Mutating a minibinder against flagellar FliJ

Our target was FliJ, a protein of the bacterial flagellar export machinery, here from an unclassified member of Candidatus Margulisiibacteriota. The site was mostly helical, a patch of leucines and isoleucines bordered by charged residues.

The target sequence, possibly one domain of the protein: MKKFKFKLQKLLDLKIRKEDFVKEQFAKAVRKLETEKDFLIQASSELSEERQQQKARRLQQRISSDQELQYQCFFKKLQNKIAATQIKVNQAANVVNQKRAELIQARKDRRIIEELKEKQINEYLLMVDKEENKVLDEIATMAAARENEFVMKGI

The starting binder, 87 residues long: SSEEEIEEIIEELEEILKSKKVSKEARKQAKKLLKVAKDLRKGDDDADKVREIMDDIAENFQNSPGPLTPEEDKILMVLLKIMLRIL

Predicted complex (target, then binder):
Amino acid sequence: MKKFKFKLQKLLDLKIRKEDFVKEQFAKAVRKLETEKDFLIQASSELSEERQQQKARRLQQRISSDQELQYQCFFKKLQNKIAATQIKVNQAANVVNQKRAELIQARKDRRIIEELKEKQINEYLLMVDKEENKVLDEIATMAAARENEFVMKGI
Amino acid sequence: SSEEEIEEIIEELEEILKSKKVSKEARKQAKKLLKVAKDLRKGDDDADKVREIMDDIAENFQNSPGPLTPEEDKILMVLLKIMLRIL
């Protein structure tokens, strides 16, 4: 009886390694997106705090013309930082989506090979079962022939 | 969906054969697979021929030291899809 050997096992192993590689790239992309989101949250929180402080200073009428100009320049810089960070978040999100699609495809490719291997294992098991039944039928036929011969001689 | 999958396989193989990046060996294999796919569309499956193509491709890829080119990978995946339908 032949042992089962999957002729495409090396290619399955290659697809397993490809899926593992893409999985790592996806995880890296997710971490990058989280980092950029954290930067966005920090910059947004800083802007909110500075706006509250400026509002309080205006109510107390403690702002000179020079201080007001300095605050406007600072807010503009911070708004520009927020806008730039938002672009990085969007870019990182697009990379996550690309890597997710690549991971789905890599899993699909691996699964196709696994399904073929499962089919060939099942065909092999059916072949083994048929050979076992054939051997059992031959044994039963020989036993019946021997018993029939014994009855005929025992008269 | 069965007829749609066969048409997708045929289109993918025809696209591969238009590429100038395909090696002579890969082009030969893609042509064999294209004929099998067209026979499948007619309702003629030839499991023995598919097994022969599988053996040739598996041997070539197992003996190749380098990574698969994008075209070789596509040919392999088409072979696997055909094998799942026939075998």

Every structure and binding outcome here was computed, not measured. A script chose the mutations and applied them to the best design so far, which I'll call the baseline. Mutated positions always belong to the binder, which met FliJ mainly through its third and fourth helices.

The first candidate changed E to D at position 59, Q to A at 62, L to A at 76 and I to V at 86. Q62 had hydrogen-bonded to the backbone of target K7, and L76 had rested against target L11. The others had no steady contact. In this variant, the predicted interaction was strengthened, and it became the baseline. A76 still met L11, while A62 only grazed target K10. Binder A58 now touched K7, and binder F61 and S64 gained backbone hydrogen bonds to K10. Smaller side chains may have let the binder settle closer, though no single mutation can take the credit.

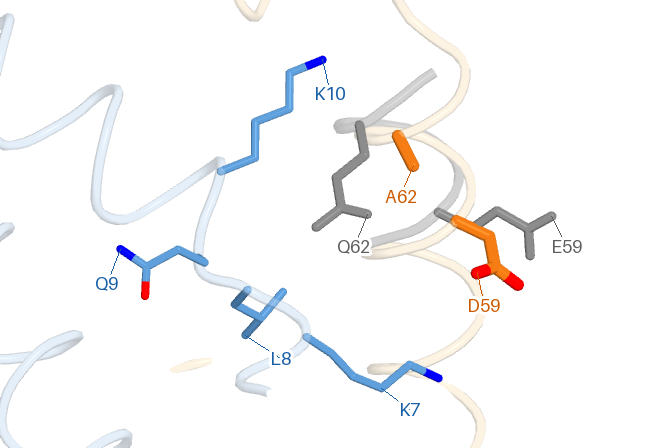
Q to A at 62 and E to D at 59 near target K7 through K10, with old side chains gray, new ones orange and target residues blue. Dashes in these pictures mark polar contacts in a single prediction; the discussion ignores those that don't recur across predictions.

Next came D to E at position 73 and A to F at 76, both in helix 4. D73 had formed a salt bridge with target K15, close to the like charge of target D109, and A76 had touched L11. The computation gave far weaker binding, and the pair was dropped. No reliable pose emerged, so crowding by the phenylalanine ring is only a guess.

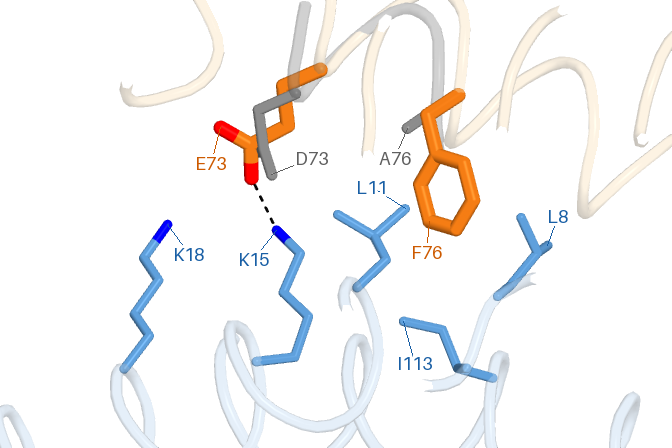
D to E at 73 and A to F at 76, with target L8, L11, K15 and I113.

Then we had M to E at position 77 and L to E at 87. M77 had lain against target D109 and I112, while L87 had brushed target K119 and E123. These mutations severely compromised predicted affinity and were discarded. The binder could not be placed with confidence, but a carboxylate would plausibly be unwelcome between an aspartate and an isoleucine.

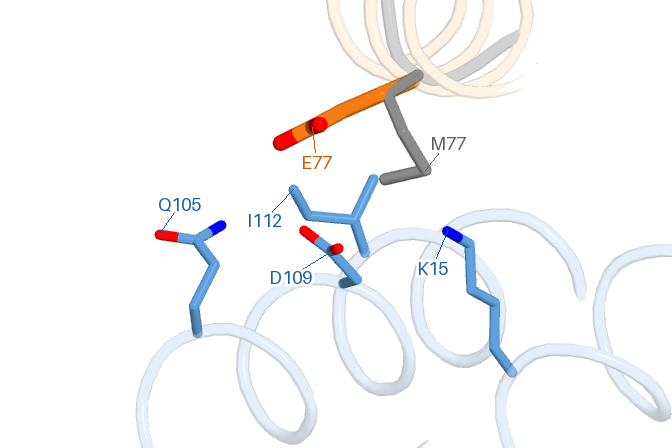
M to E at 77, overlaid on the earlier design's pose, with target K15, D109 and I112.

Another candidate changed K to A at position 18, in helix 1, and N to D at 60, in helix 3. Neither residue had steadily touched FliJ. The modelled interaction was essentially preserved, and the baseline stayed. The replacements made no steady contact either.

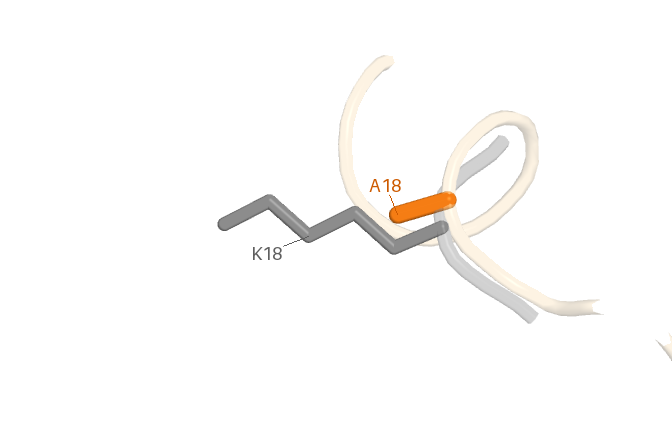
K to A at 18, with no target residue close enough to draw.

Consider A to F at position 58 with L to R at 84. A58 had touched target K7. L84 had leaned on target E115 and L116, with a backbone hydrogen bond to K119. Computed binding was far weaker, so neither was kept. There was no trustworthy pose to inspect, but a bulky ring or a positive charge near K119 could have been responsible.

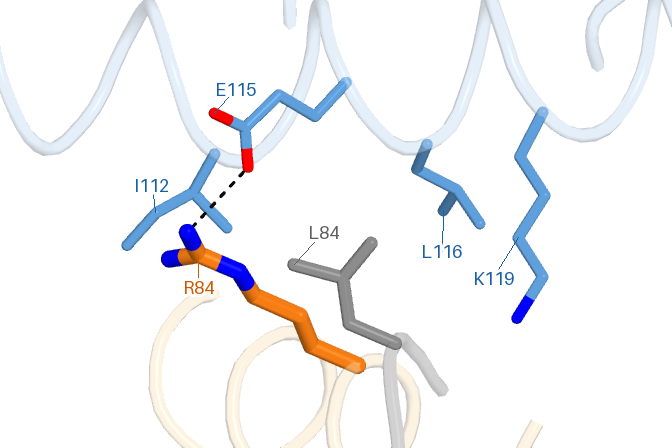
L to R at 84, with target I112, E115, L116 and K119.

The next mutations were Q to N at position 29, away from the interface in helix 2, and D to A at 73, the aspartate near target K15 and D109. They boosted predicted affinity and were carried forward. A73 gave up the salt bridge and only grazed target L11 and L14. Target K7 switched its salt bridge from binder D55 to D59 and met A62, while binder M54 lost its contacts. Relieving repulsion from D109 may have outweighed these losses.

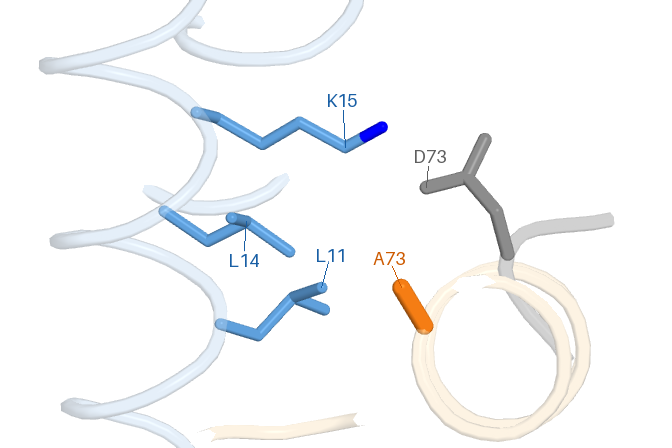
D to A at 73, with target L11, L14 and K15.

On that baseline came A to G at position 26, in helix 2, and P to E at 67, in the loop before helix 4. Neither residue had a steady partner on FliJ. In this variant, the predicted interaction was strengthened, and both were kept. E67 formed a salt bridge with target R17, while G26 stayed out of contact. Crediting the bridge is tempting, but removing proline's constraint on the loop, or the change at 26, could have mattered instead.

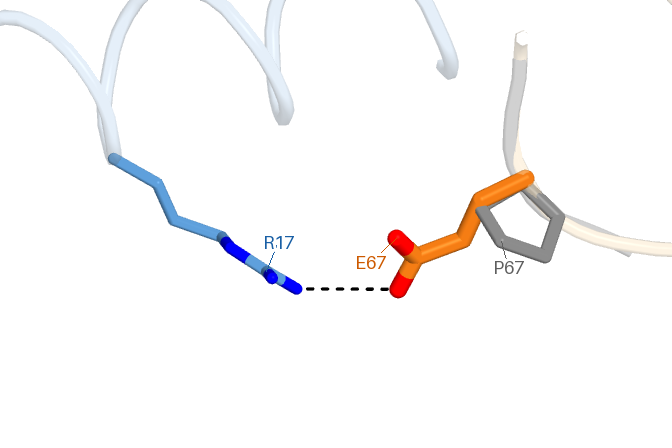
P to E at 67, with target R17.

Then came S to N at position 23, a loop residue off the interface, and L to A at 80, which had nestled among target L8, I112, I113 and L116. Computed binding was tighter, making this the baseline. A80 only skimmed the patch. Binder M77 and K81 gained contact with I112, and M77 left target L11 and K15. Perhaps the smaller residue let helix 4 seat differently.

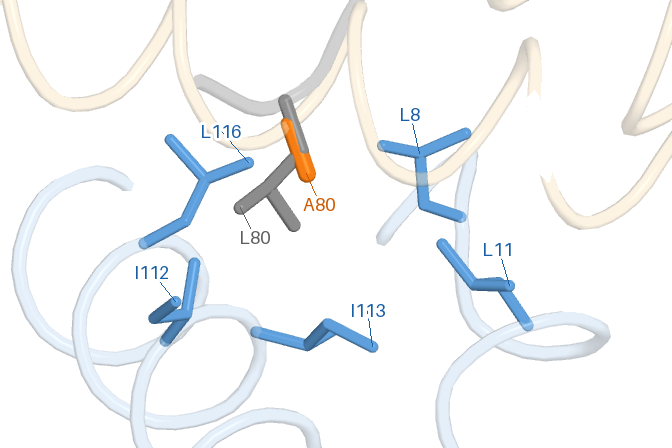
L to A at 80, with target L8, L11, I112, I113 and L116.

The following candidate changed M to E at position 77 and A to K at 80. M77 had covered target D109, I112 and I113, and A80 had lightly met the hydrophobic patch. The mutations severely compromised predicted affinity and were dropped. E77 made a salt bridge with target K15, and K80 lay against L11, I112 and I113, but binder F61, K81 and L84 lost some packing. Burying charge among greasy side chains probably cost more than the bridge returned.

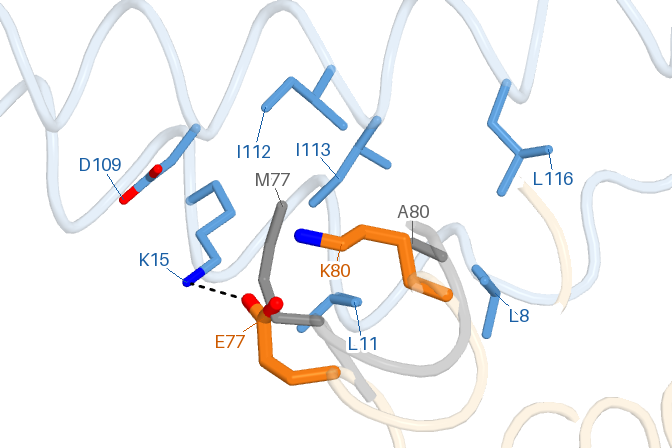
A to K at 80 and M to E at 77, with target L11, K15, D109, I112 and I113.

Next were E to M at position 25, off the interface in helix 2, and S to L at 64, a loop residue with a backbone hydrogen bond to target K10. The predicted interaction was roughly preserved, and the baseline stood. L64 kept that bond, which presumably did not need the serine side chain.

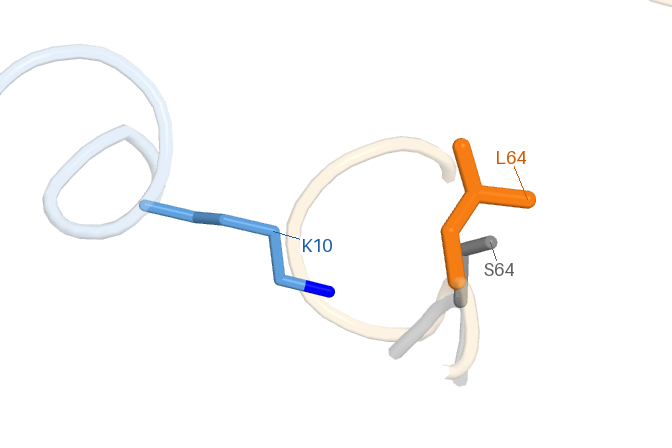
S to L at 64, with target K10.

One candidate altered helix 4 with A to H at position 73, A to V at 76, M to G at 83 and L to E at 84. Both alanines had been near target L11, M83 had touched L116, and L84 had met I112, E115, L116 and K119. The computation gave far weaker binding, and the set was discarded. With no dependable pose, we can only suspect causes, such as glycine loosening the helix or glutamate repelling E115.

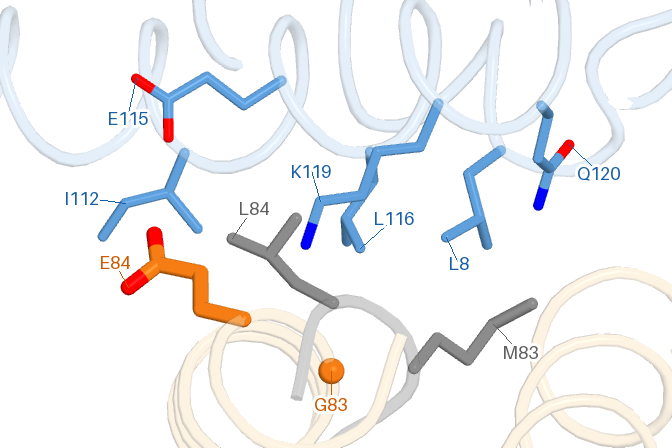
L to E at 84 and M to G at 83, with target I112, E115, L116 and K119.

Now take A to Q at position 58 and P to Q at 65. A58 had rested on target K7, and P65 had grazed K10. These mutations largely spared predicted affinity, leaving the baseline in place. Q58 still met K7 and hydrogen-bonded to target Q120, and binder S64 gained a hydrogen bond to K10. Binder L84 lost contact with L116, however, perhaps offsetting the gains.

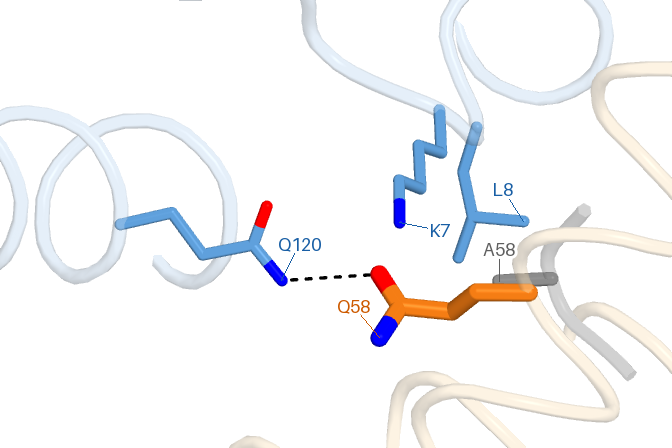
A to Q at 58, with target K7, L8 and Q120.

We then had D to Q at position 55, which had brushed target K7, and L to N at 84, the leucine against target I112, E115, L116 and K119. The modelled interaction was about preserved, and the baseline held. Q55 hydrogen-bonded to K7. N84 still touched L116 and hydrogen-bonded to the backbone of I112 and L116, suggesting that a neutral amide could compensate for lost packing.

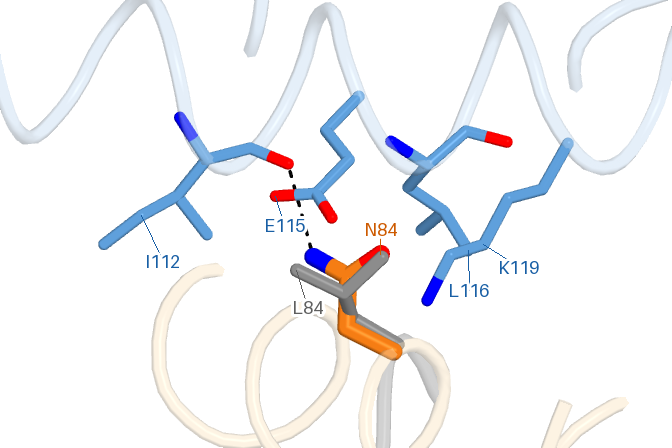
L to N at 84, with target I112, E115, L116 and K119.

Another pairing was E to D at position 67 and A to V at 73. E67 had bridged to target R17, and A73 had grazed L11 and L14. Computed binding was essentially unaltered, so neither was adopted. The shorter D67 lost the bridge, while V73 met L14 and binder M77 regained target L11 and K15. Either the packing compensated or the bridge was worth little.

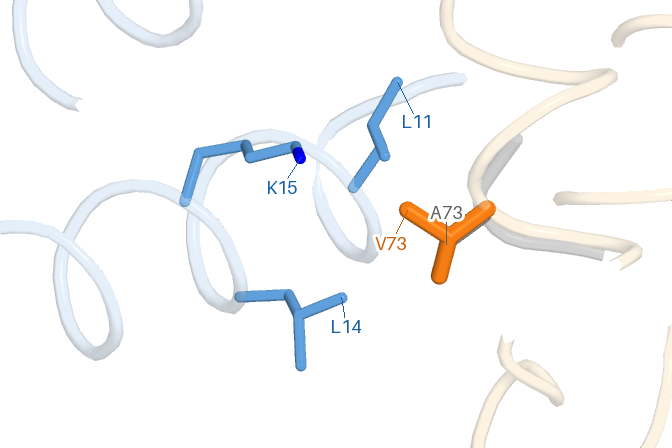
A to V at 73, with target L11, L14 and K15.

Then came E to K at position 52, out of contact in helix 3, and L to P at 87, which had skimmed target L116, K119, Q120 and E123. The mutations largely spared predicted affinity, and the baseline remained. P87 touched only lightly, while binder M83, L84 and V86 gained backbone hydrogen bonds to K119 and L84 stopped packing against it. That may have been an even trade.

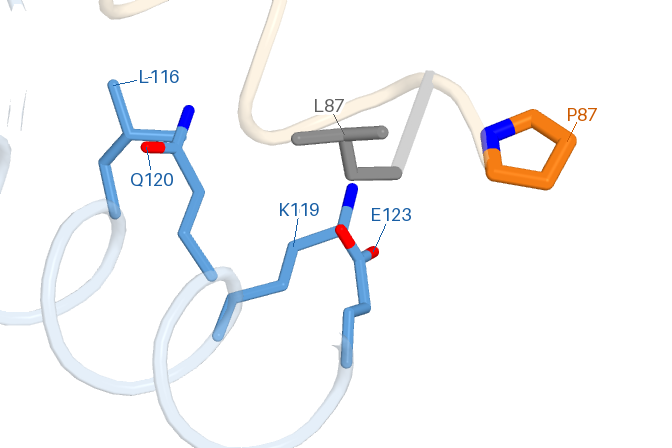
L to P at 87, with target L116, K119, Q120 and E123.

Consider also E to Q at position 67, the partner of target R17, and A to G at 73, near target L11 and L14. In this variant, the predicted interaction was roughly preserved, and the baseline stayed. Q67 merely brushed R17, and G73 kept the light contacts. With no new packing to compensate, this suggested that the salt bridge was dispensable.

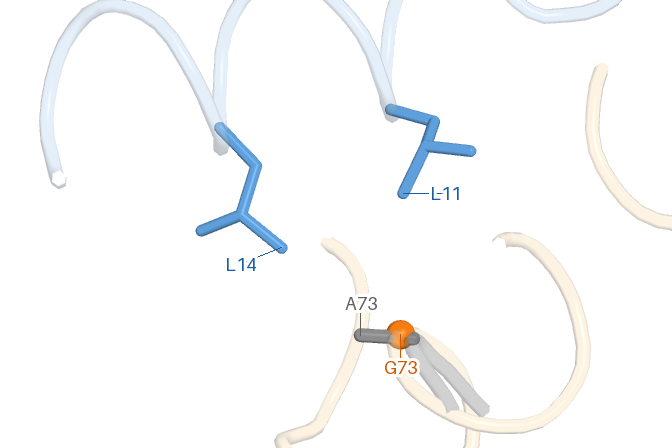
A to G at 73, with target L11 and L14.

The best design was therefore the baseline that acquired N23 and A80, having already gained G26, N29, D59, A62, E67, A73, A76 and V86. Its interface was confidently modelled, and its predicted binding was far better than the starting binder's.

Its sequence: SSEEEIEEIIEELEEILKSKKVNKEGRKNAKKLLKVAKDLRKGDDDADKVREIMDDIADNFANSPGELTPEEAKIAMVLAKIMLRVL

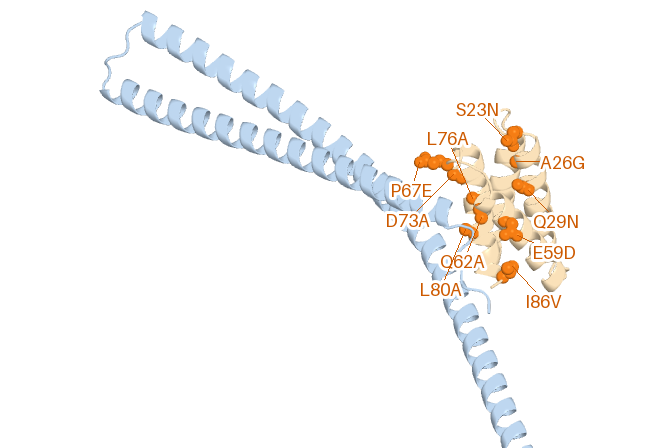
The final complex, with the target pale blue, the binder pale orange and side chains that differ from the start as orange spheres.

So what did this target want? The predictions favored a largely nonpolar face on helix 4, with binder A76 on target L11, M77 on I112 and I113, L79 on L8, and M83 and L84 around L116. Alongside it, binder F61 and L68 covered target L8 and L11. Binder A58, A62 and the acidic D59 surrounded target K7, and the loop held K10 through backbone hydrogen bonds.

The favored designs had alanine at 62, 76 and 80 and a small neutral residue at 73, although these changes always came with others. Position 67 did not seem to need a charge, and neutral amides were tolerated at 58 and 84. The predictions went against combinations that put charge at 77, 80 or 84, rings at 58, 73 or 76, or glycine at 83. Above all, they favored a close, uncharged fit to the hydrophobic patch over an extra salt bridge.